Researcher: The target is a bacterial type II toxin-antitoxin system RelE/ParE family toxin.

Target sequence: MSTARKPLVWLGEEIGSPPLASEGKVEAFLLLERLQKGEKLKLPHSRPLPKVGKGFHELRVRDERGNWRIVYRADSDAVVILDVFKKTSGAEQKKSFERCEQRAKRYDREQKARKGDKKG

Starting minibinder: MDLEVVKRPPWGVLLADPSGGKFFVDLDPASDSAEEDASEPDGVVIEEPGVDIVSLNAKSARFLRENPAEVVAAVREILR

Backbone model:
Amino acid sequence: MSTARKPLVWLGEEIGSPPLASEGKVEAFLLLERLQKGEKLKLPHSRPLPKVGKGFHELRVRDERGNWRIVYRADSDAVVILDVFKKTSGAEQKKSFERCEQRAKRYDREQKARKGDKKG
Amino acid sequence: MDLEVVKRPPWGVLLADPSGGKFFVDLDPASDSAEEDASEPDGVVIEEPGVDIVSLNAKSARFLRENPAEVVAAVREILR
Repeated sequence: MSTARKPLVWLGEEIGSPPLASEGKVEAFLLLERLQKGEKLKLPHSRPLPKVGKGFHELRVRDERGNWRIVYRADSDAVVILDVFKKTSGAEQKKSFERCEQRAKRYDREQKARKGDKKG
Repeated sequence: MDLEVVKRPPWGVLLADPSGGKFFVDLDPASDSAEEDASEPDGVVIEEPGVDIVSLNAKSARFLRENPAEVVAAVREILR
């Protein structure tokens, strides 16, 4: 309560449904908690994705099931989770990035409408 | 050049030099993705076949700009 903390907003699966194994989930949620507290993450944990868009990043987590990527955007008021995928090929990544762009556009439109109670 | 291996996640190697510079050798840039063109506003990325060498602070960014061939050679030794 004394520490300001942004909510997580999952634009794909419900919170708690990432397909990672137990150890991967623990690591992922610890990293997400750091993001919620406003910390900026760097490699080895996170890398920017500027070709997807401004502010997009990926978390990198390994567990017994594979190498996982969690695409997120650290907005001023939320940590927005756009997709989770297992890194096996460039095709899987490309599909994920396309989904992320679509989900982010929809989310941004919805946020603009929600905040559009200003005059004008 | 005297680089210390700090950590070896499956996707790369975290390196430090004695002066406090930090680098990450990213072994997962092989796909045609945005991350191969990505850089922090104050960061430097050296692209090699199958590998990105990414600066993680101002000291390493300066060092990469000034000594790219030396860094690549040191990284190749470490990856061997």

All structures and outcomes here are computed predictions, not assay measurements.

Does the binder edit A30P do anything to binding at all?

Modeller: Yes, it is predicted to strengthen it. In its binder loop, A30 has no steady partner, whereas P30 rests against target R47 and L49. Proline probably adds contact while stiffening the loop. A30P joins the working design.

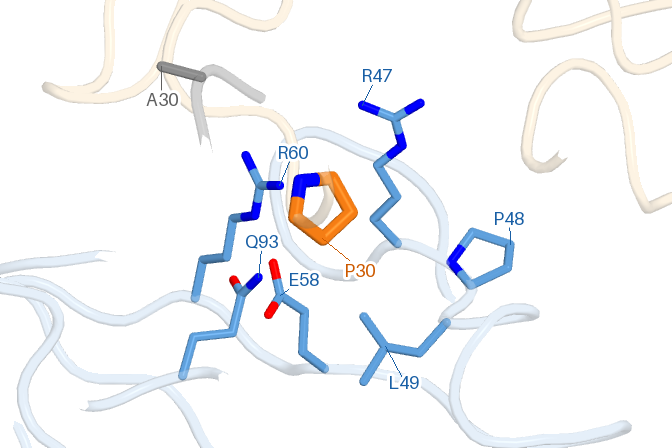
A30P near target R47 and L49, with the old side chain gray, the new one orange and target residues blue. In every panel, a dashed line is a polar contact in that particular model; the text goes by what most predictions agree on, which may be fewer bonds.

Researcher: Would the V54T variant bind better or worse than the working design?

Modeller: Far worse, by prediction, so V54 stays. This strand valine lies against target L43, and with threonine no reliable complex emerges. The two are similar in size, which suggests that a hydroxyl is unwelcome at this nonpolar contact.

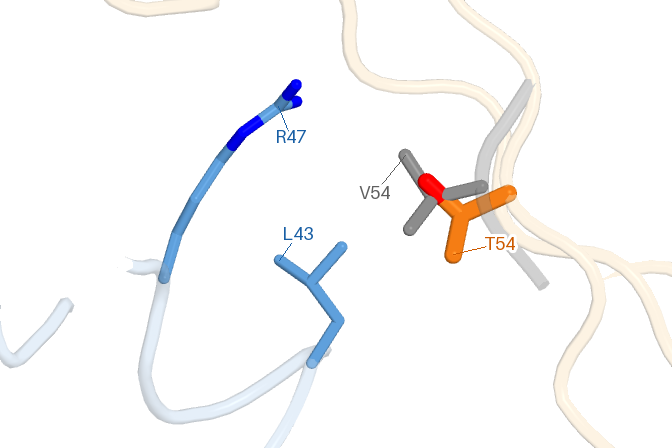
V54T with target L43 and R47.

Researcher: In which direction does D26W shift affinity?

Modeller: Sharply downward, in the prediction. Binder D26, on a strand, forms salt bridges with target R47 and R60, while the variant cannot be placed with confidence. Lost charge and added bulk could both be responsible. We keep D26.

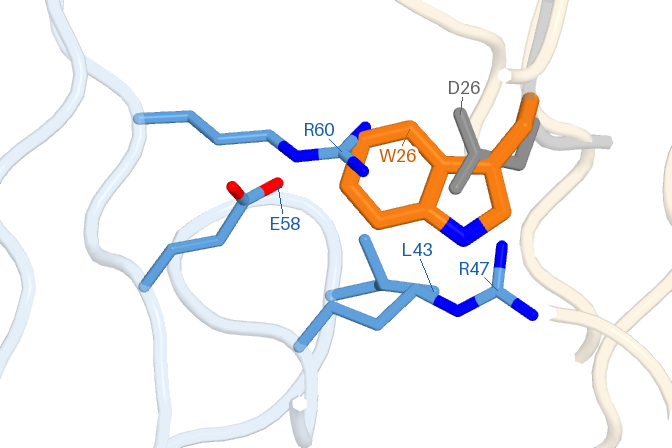
D26W with target L43, R47, E58 and R60.

Researcher: Does D32G cost us anything in binding?

Modeller: No, it gains predicted binding and is carried forward. Either loop residue only grazes target K51, so the contacts don't explain the gain. Glycine may let the loop adopt a more comfortable shape.

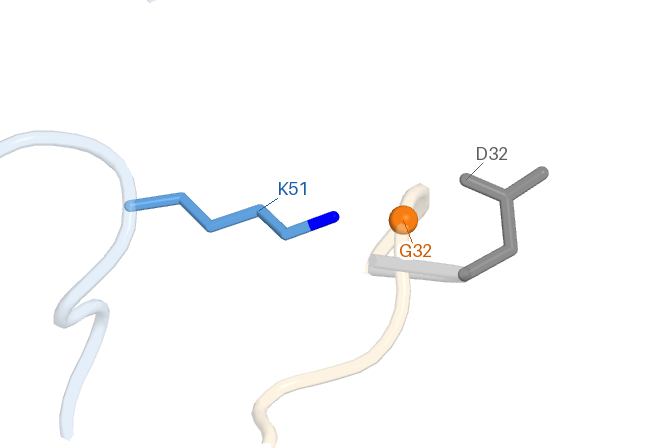
D32G with target K51.

Researcher: Does D37F favour or disfavour binding?

Modeller: It is predicted to disfavour it strongly, and is set aside. D37, in the binder's first helix, sits against target P48. Phenylalanine gives no dependable arrangement, perhaps because its large, rigid ring does not fit there.

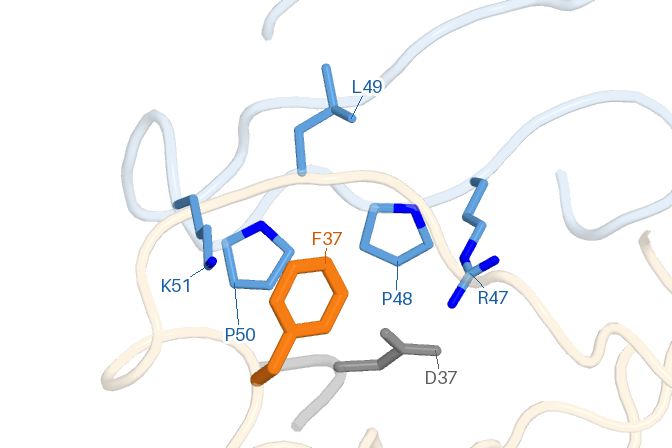
D37F with target R47, P48 and P50.

Researcher: Does D26N affect binding at all?

Modeller: Yes, it greatly weakens modelled binding. Asparagine keeps roughly the shape of aspartate but cannot form its salt bridges to target R47 and R60, and the complex becomes uncertain. That points to the charge itself, so D26 remains.

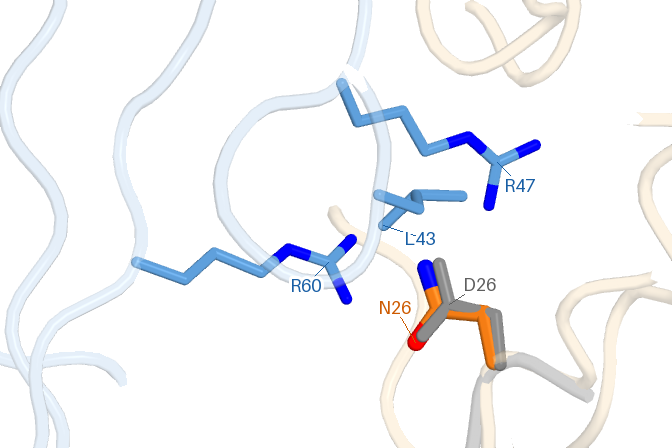
D26N with target L43, R47 and R60.

Researcher: Would F24L bind better or worse than the working design?

Modeller: It is expected to bind much worse. From its strand, binder F24 covers target L43 and P44, while leucine yields no trustworthy placement. Although still hydrophobic, it probably lacks the ring's reach and flat face. F24 stays.

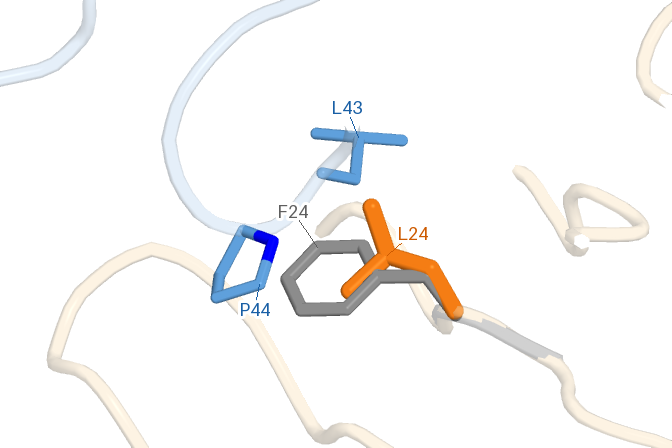
F24L with target L43 and P44.

Researcher: Which way does D26Y move affinity?

Modeller: Predicted affinity drops steeply, so we leave it out. Tyrosine removes the charge that pairs with target R47 and R60, and no convincing complex results. An aromatic ring seems no substitute for a carboxylate here.

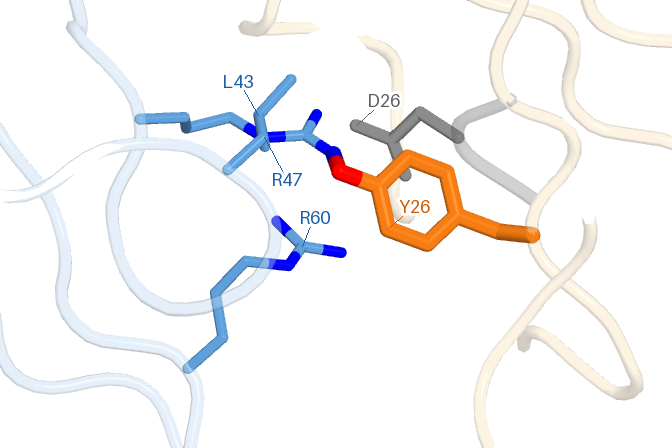
D26Y with target L43, R47 and R60.

Researcher: Is there a binding cost to P30N?

Modeller: Yes, some computed binding is lost. The binder loop trades proline's packing against target R47 and L49 for a hydrogen bond to target Q93. Elsewhere, binder E40 gains a salt bridge to target K42. These polar contacts apparently don't repay the loss, and we retain P30.

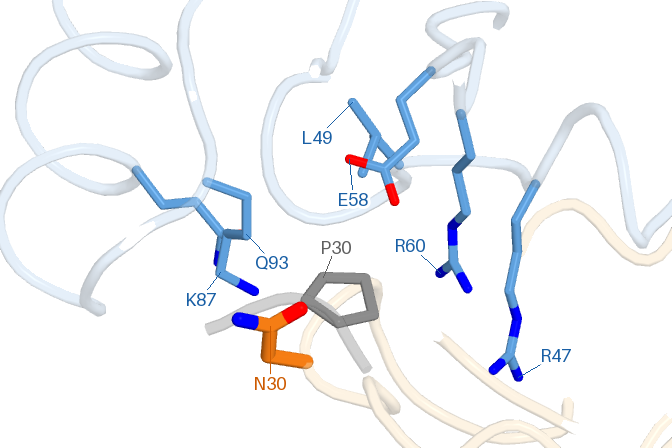
P30N with target R47, L49 and Q93.

Researcher: Is D28Y favourable or unfavourable for binding?

Modeller: Very unfavourable, as modelled. Binder loop residue D28 forms salt bridges with target R69 and K87, plus a backbone hydrogen bond to target R60. With tyrosine the binder has no reliable position, plausibly because those salt bridges cannot form. D28 stays.

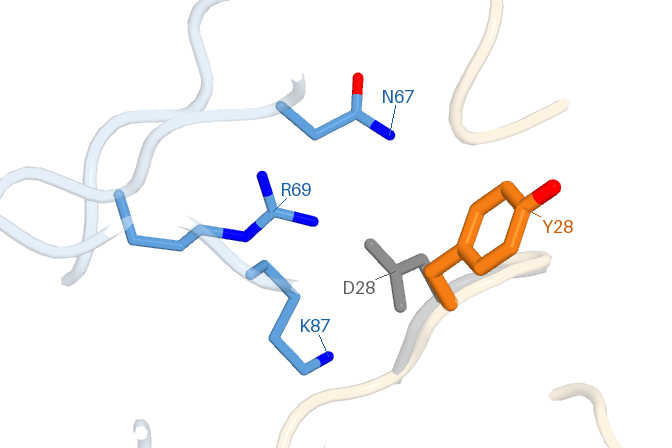
D28Y with target N67, R69 and K87.

Researcher: Does S39Y do anything to binding?

Modeller: Yes, it weakens predicted binding severely and is dropped. S39, in the binder's first helix, only brushes target P48 and H57, yet tyrosine leaves the complex unresolved. Lost contacts hardly explain that; there may be no room for the ring.

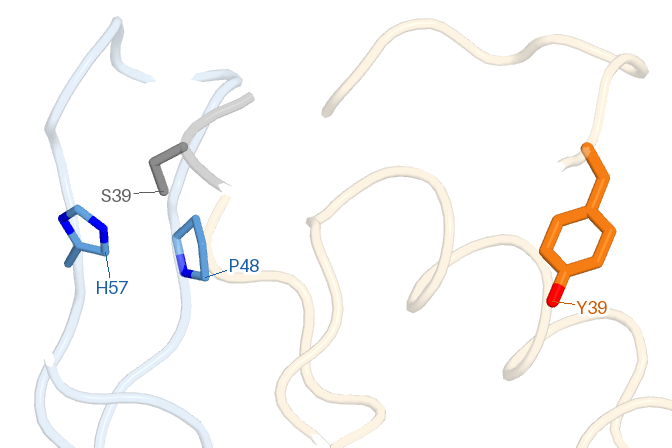
S39Y with target P48 and H57.

Researcher: Would V54L bind better or worse than the working design?

Modeller: Far worse in the prediction, so we keep valine. V54 meets target L43, whereas leucine gives no credible fit. Taken with V54T, this suggests that the site needs both nonpolar character and valine's compact, strand-friendly shape.

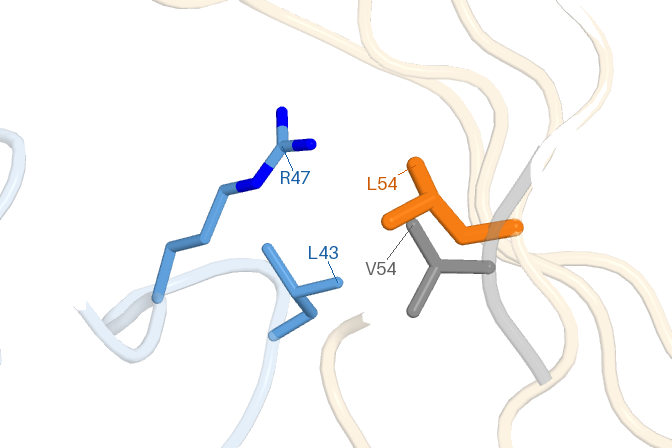
V54L with target L43 and R47.

Researcher: Predict the direction in which D52A shifts affinity.

Modeller: Downward, with a large expected drop. Binder D52, on a strand, lies against target R47 and forms a salt bridge with it. The alanine variant has no well-defined complex, probably because it lacks both the charge and the reach. D52 remains.

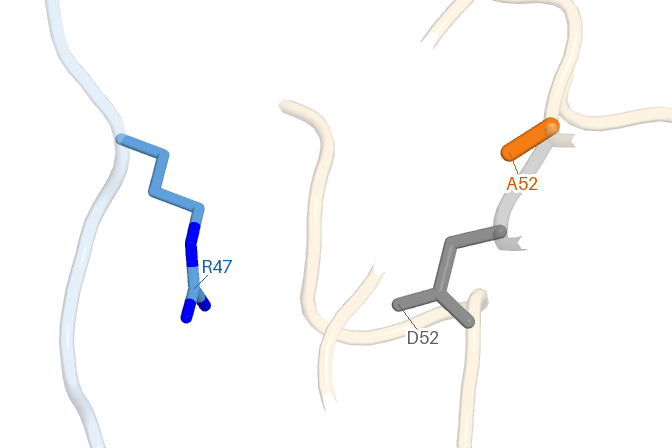
D52A with target R47.

Researcher: Does P9Y cost us any binding?

Modeller: No, modelled binding improves. P9, on the binder's first strand, scarcely reaches target P44, while Y9 settles against it. Aromatic rings often stack well on proline, which may account for the gain. P9Y enters the working design.

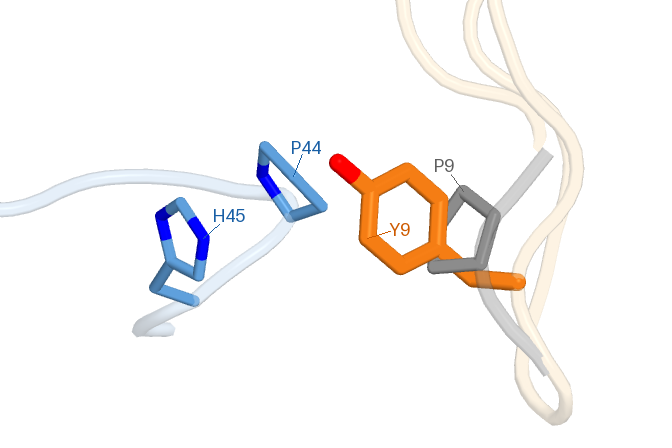
P9Y with target P44 and H45.

Researcher: Does S31E favour or disfavour binding?

Modeller: Neither; predicted binding is about the same. The binder loop exchanges serine's hydrogen bonds to target Q93 for packing and a salt bridge with target K51. Binder P10 also picks up contact with target N67. The changes seem to cancel, and S31 stays.

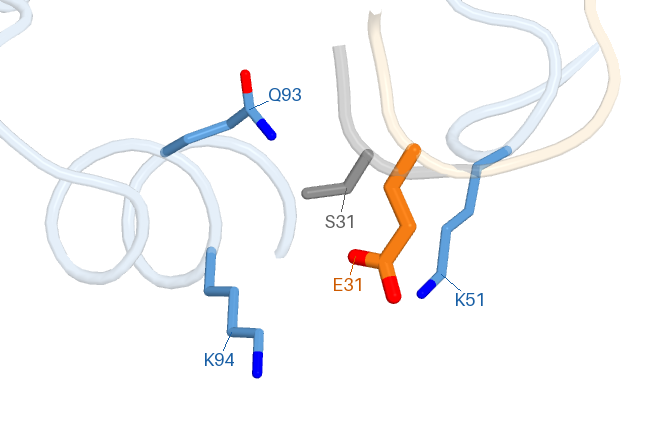
S31E with target K51, Q93 and K94.

Researcher: Does D37I change binding at all?

Modeller: Yes, it greatly strengthens predicted binding and is carried forward. D37 contacts target P48, while I37 lies against both R47 and P48. Isoleucine probably suits the proline ring and the arginine's hydrocarbon stem, in a space that phenylalanine may overfill.

Other contacts shift too. Binder P10 meets target N67, and binder D26 meets target L43. Binder D28 loses its packing against target K87 and comes near the like charge of target E58, while binder S31 loses its backbone hydrogen bond to target Q93.

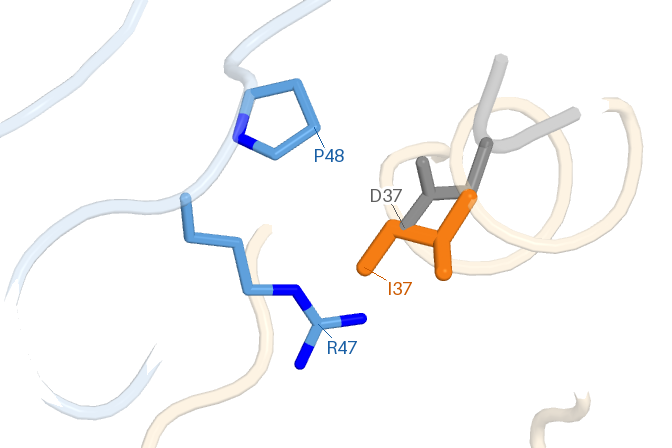
D37I with target R47 and P48.

Researcher: Would S31D bind better or worse than the working design?

Modeller: Neither; it is computed to bind about as well, so we keep serine. Binder S31 now leans on target K51, whereas aspartate only skims target P50 and K51. As with glutamate, a negative charge here appears to bring no net benefit.

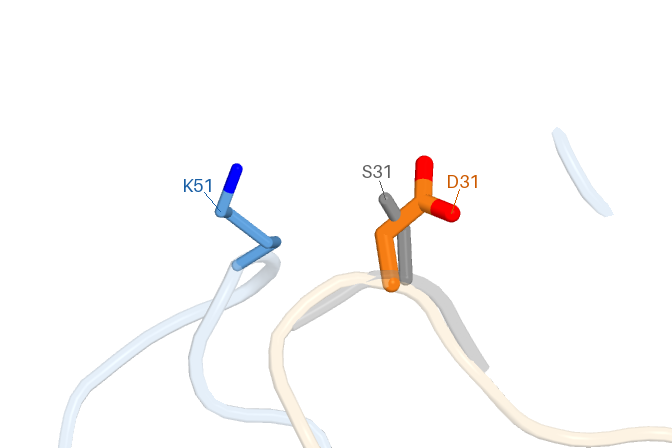
S31D with target K51.

Researcher: Which design ranks highest overall?

Modeller: P9Y+A30P+D32G+D37I, which is predicted to bind far better than the start, with a confidently modelled interface.

Its sequence: MDLEVVKRYPWGVLLADPSGGKFFVDLDPPSGSAEEIASEPDGVVIEEPGVDIVSLNAKSARFLRENPAEVVAAVREILR

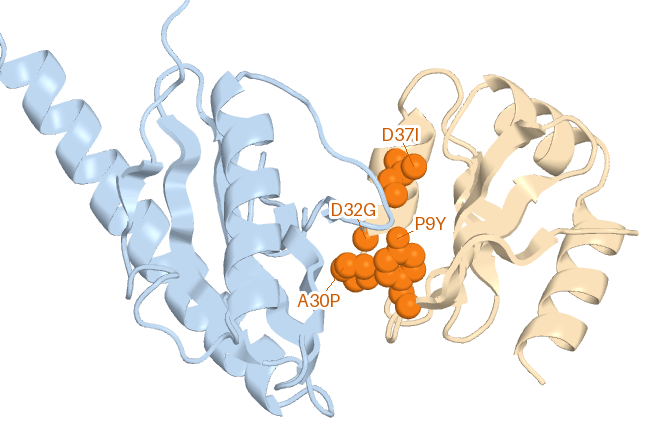
The whole final complex, with the target pale blue, the binder pale orange and side chains that differ from the start as orange spheres.

Researcher: What does this target want from a binder?

Modeller: The predictions favour carboxylates facing its basic residues: binder D26 at target R47 and R60, binder D52 at target R47, and binder D28 at target R69 and K87. Beside these, they favour closely fitted hydrophobic contacts, with binder F24 over target L43 and P44, and binder V54 against that same leucine. Binder P10, W11, S33, E36 and L56 also make contacts, but no round tests them.

Further predicted gains come from binder Y9 against target P44, binder P30 against target R47 and L49, and especially binder I37 against target R47 and P48. Glycine is favoured at binder position 32, though its contacts don't show why, and acids at 31 add nothing overall.

On the binder, the predictions argue against removing the charge at 26, 28 or 52, putting large rings at 37 or 39, or trading P30 for asparagine. Even the conservative-looking F24L, V54T and V54L are disfavoured, so the hydrophobic patch appears to want a match in shape as well as chemistry.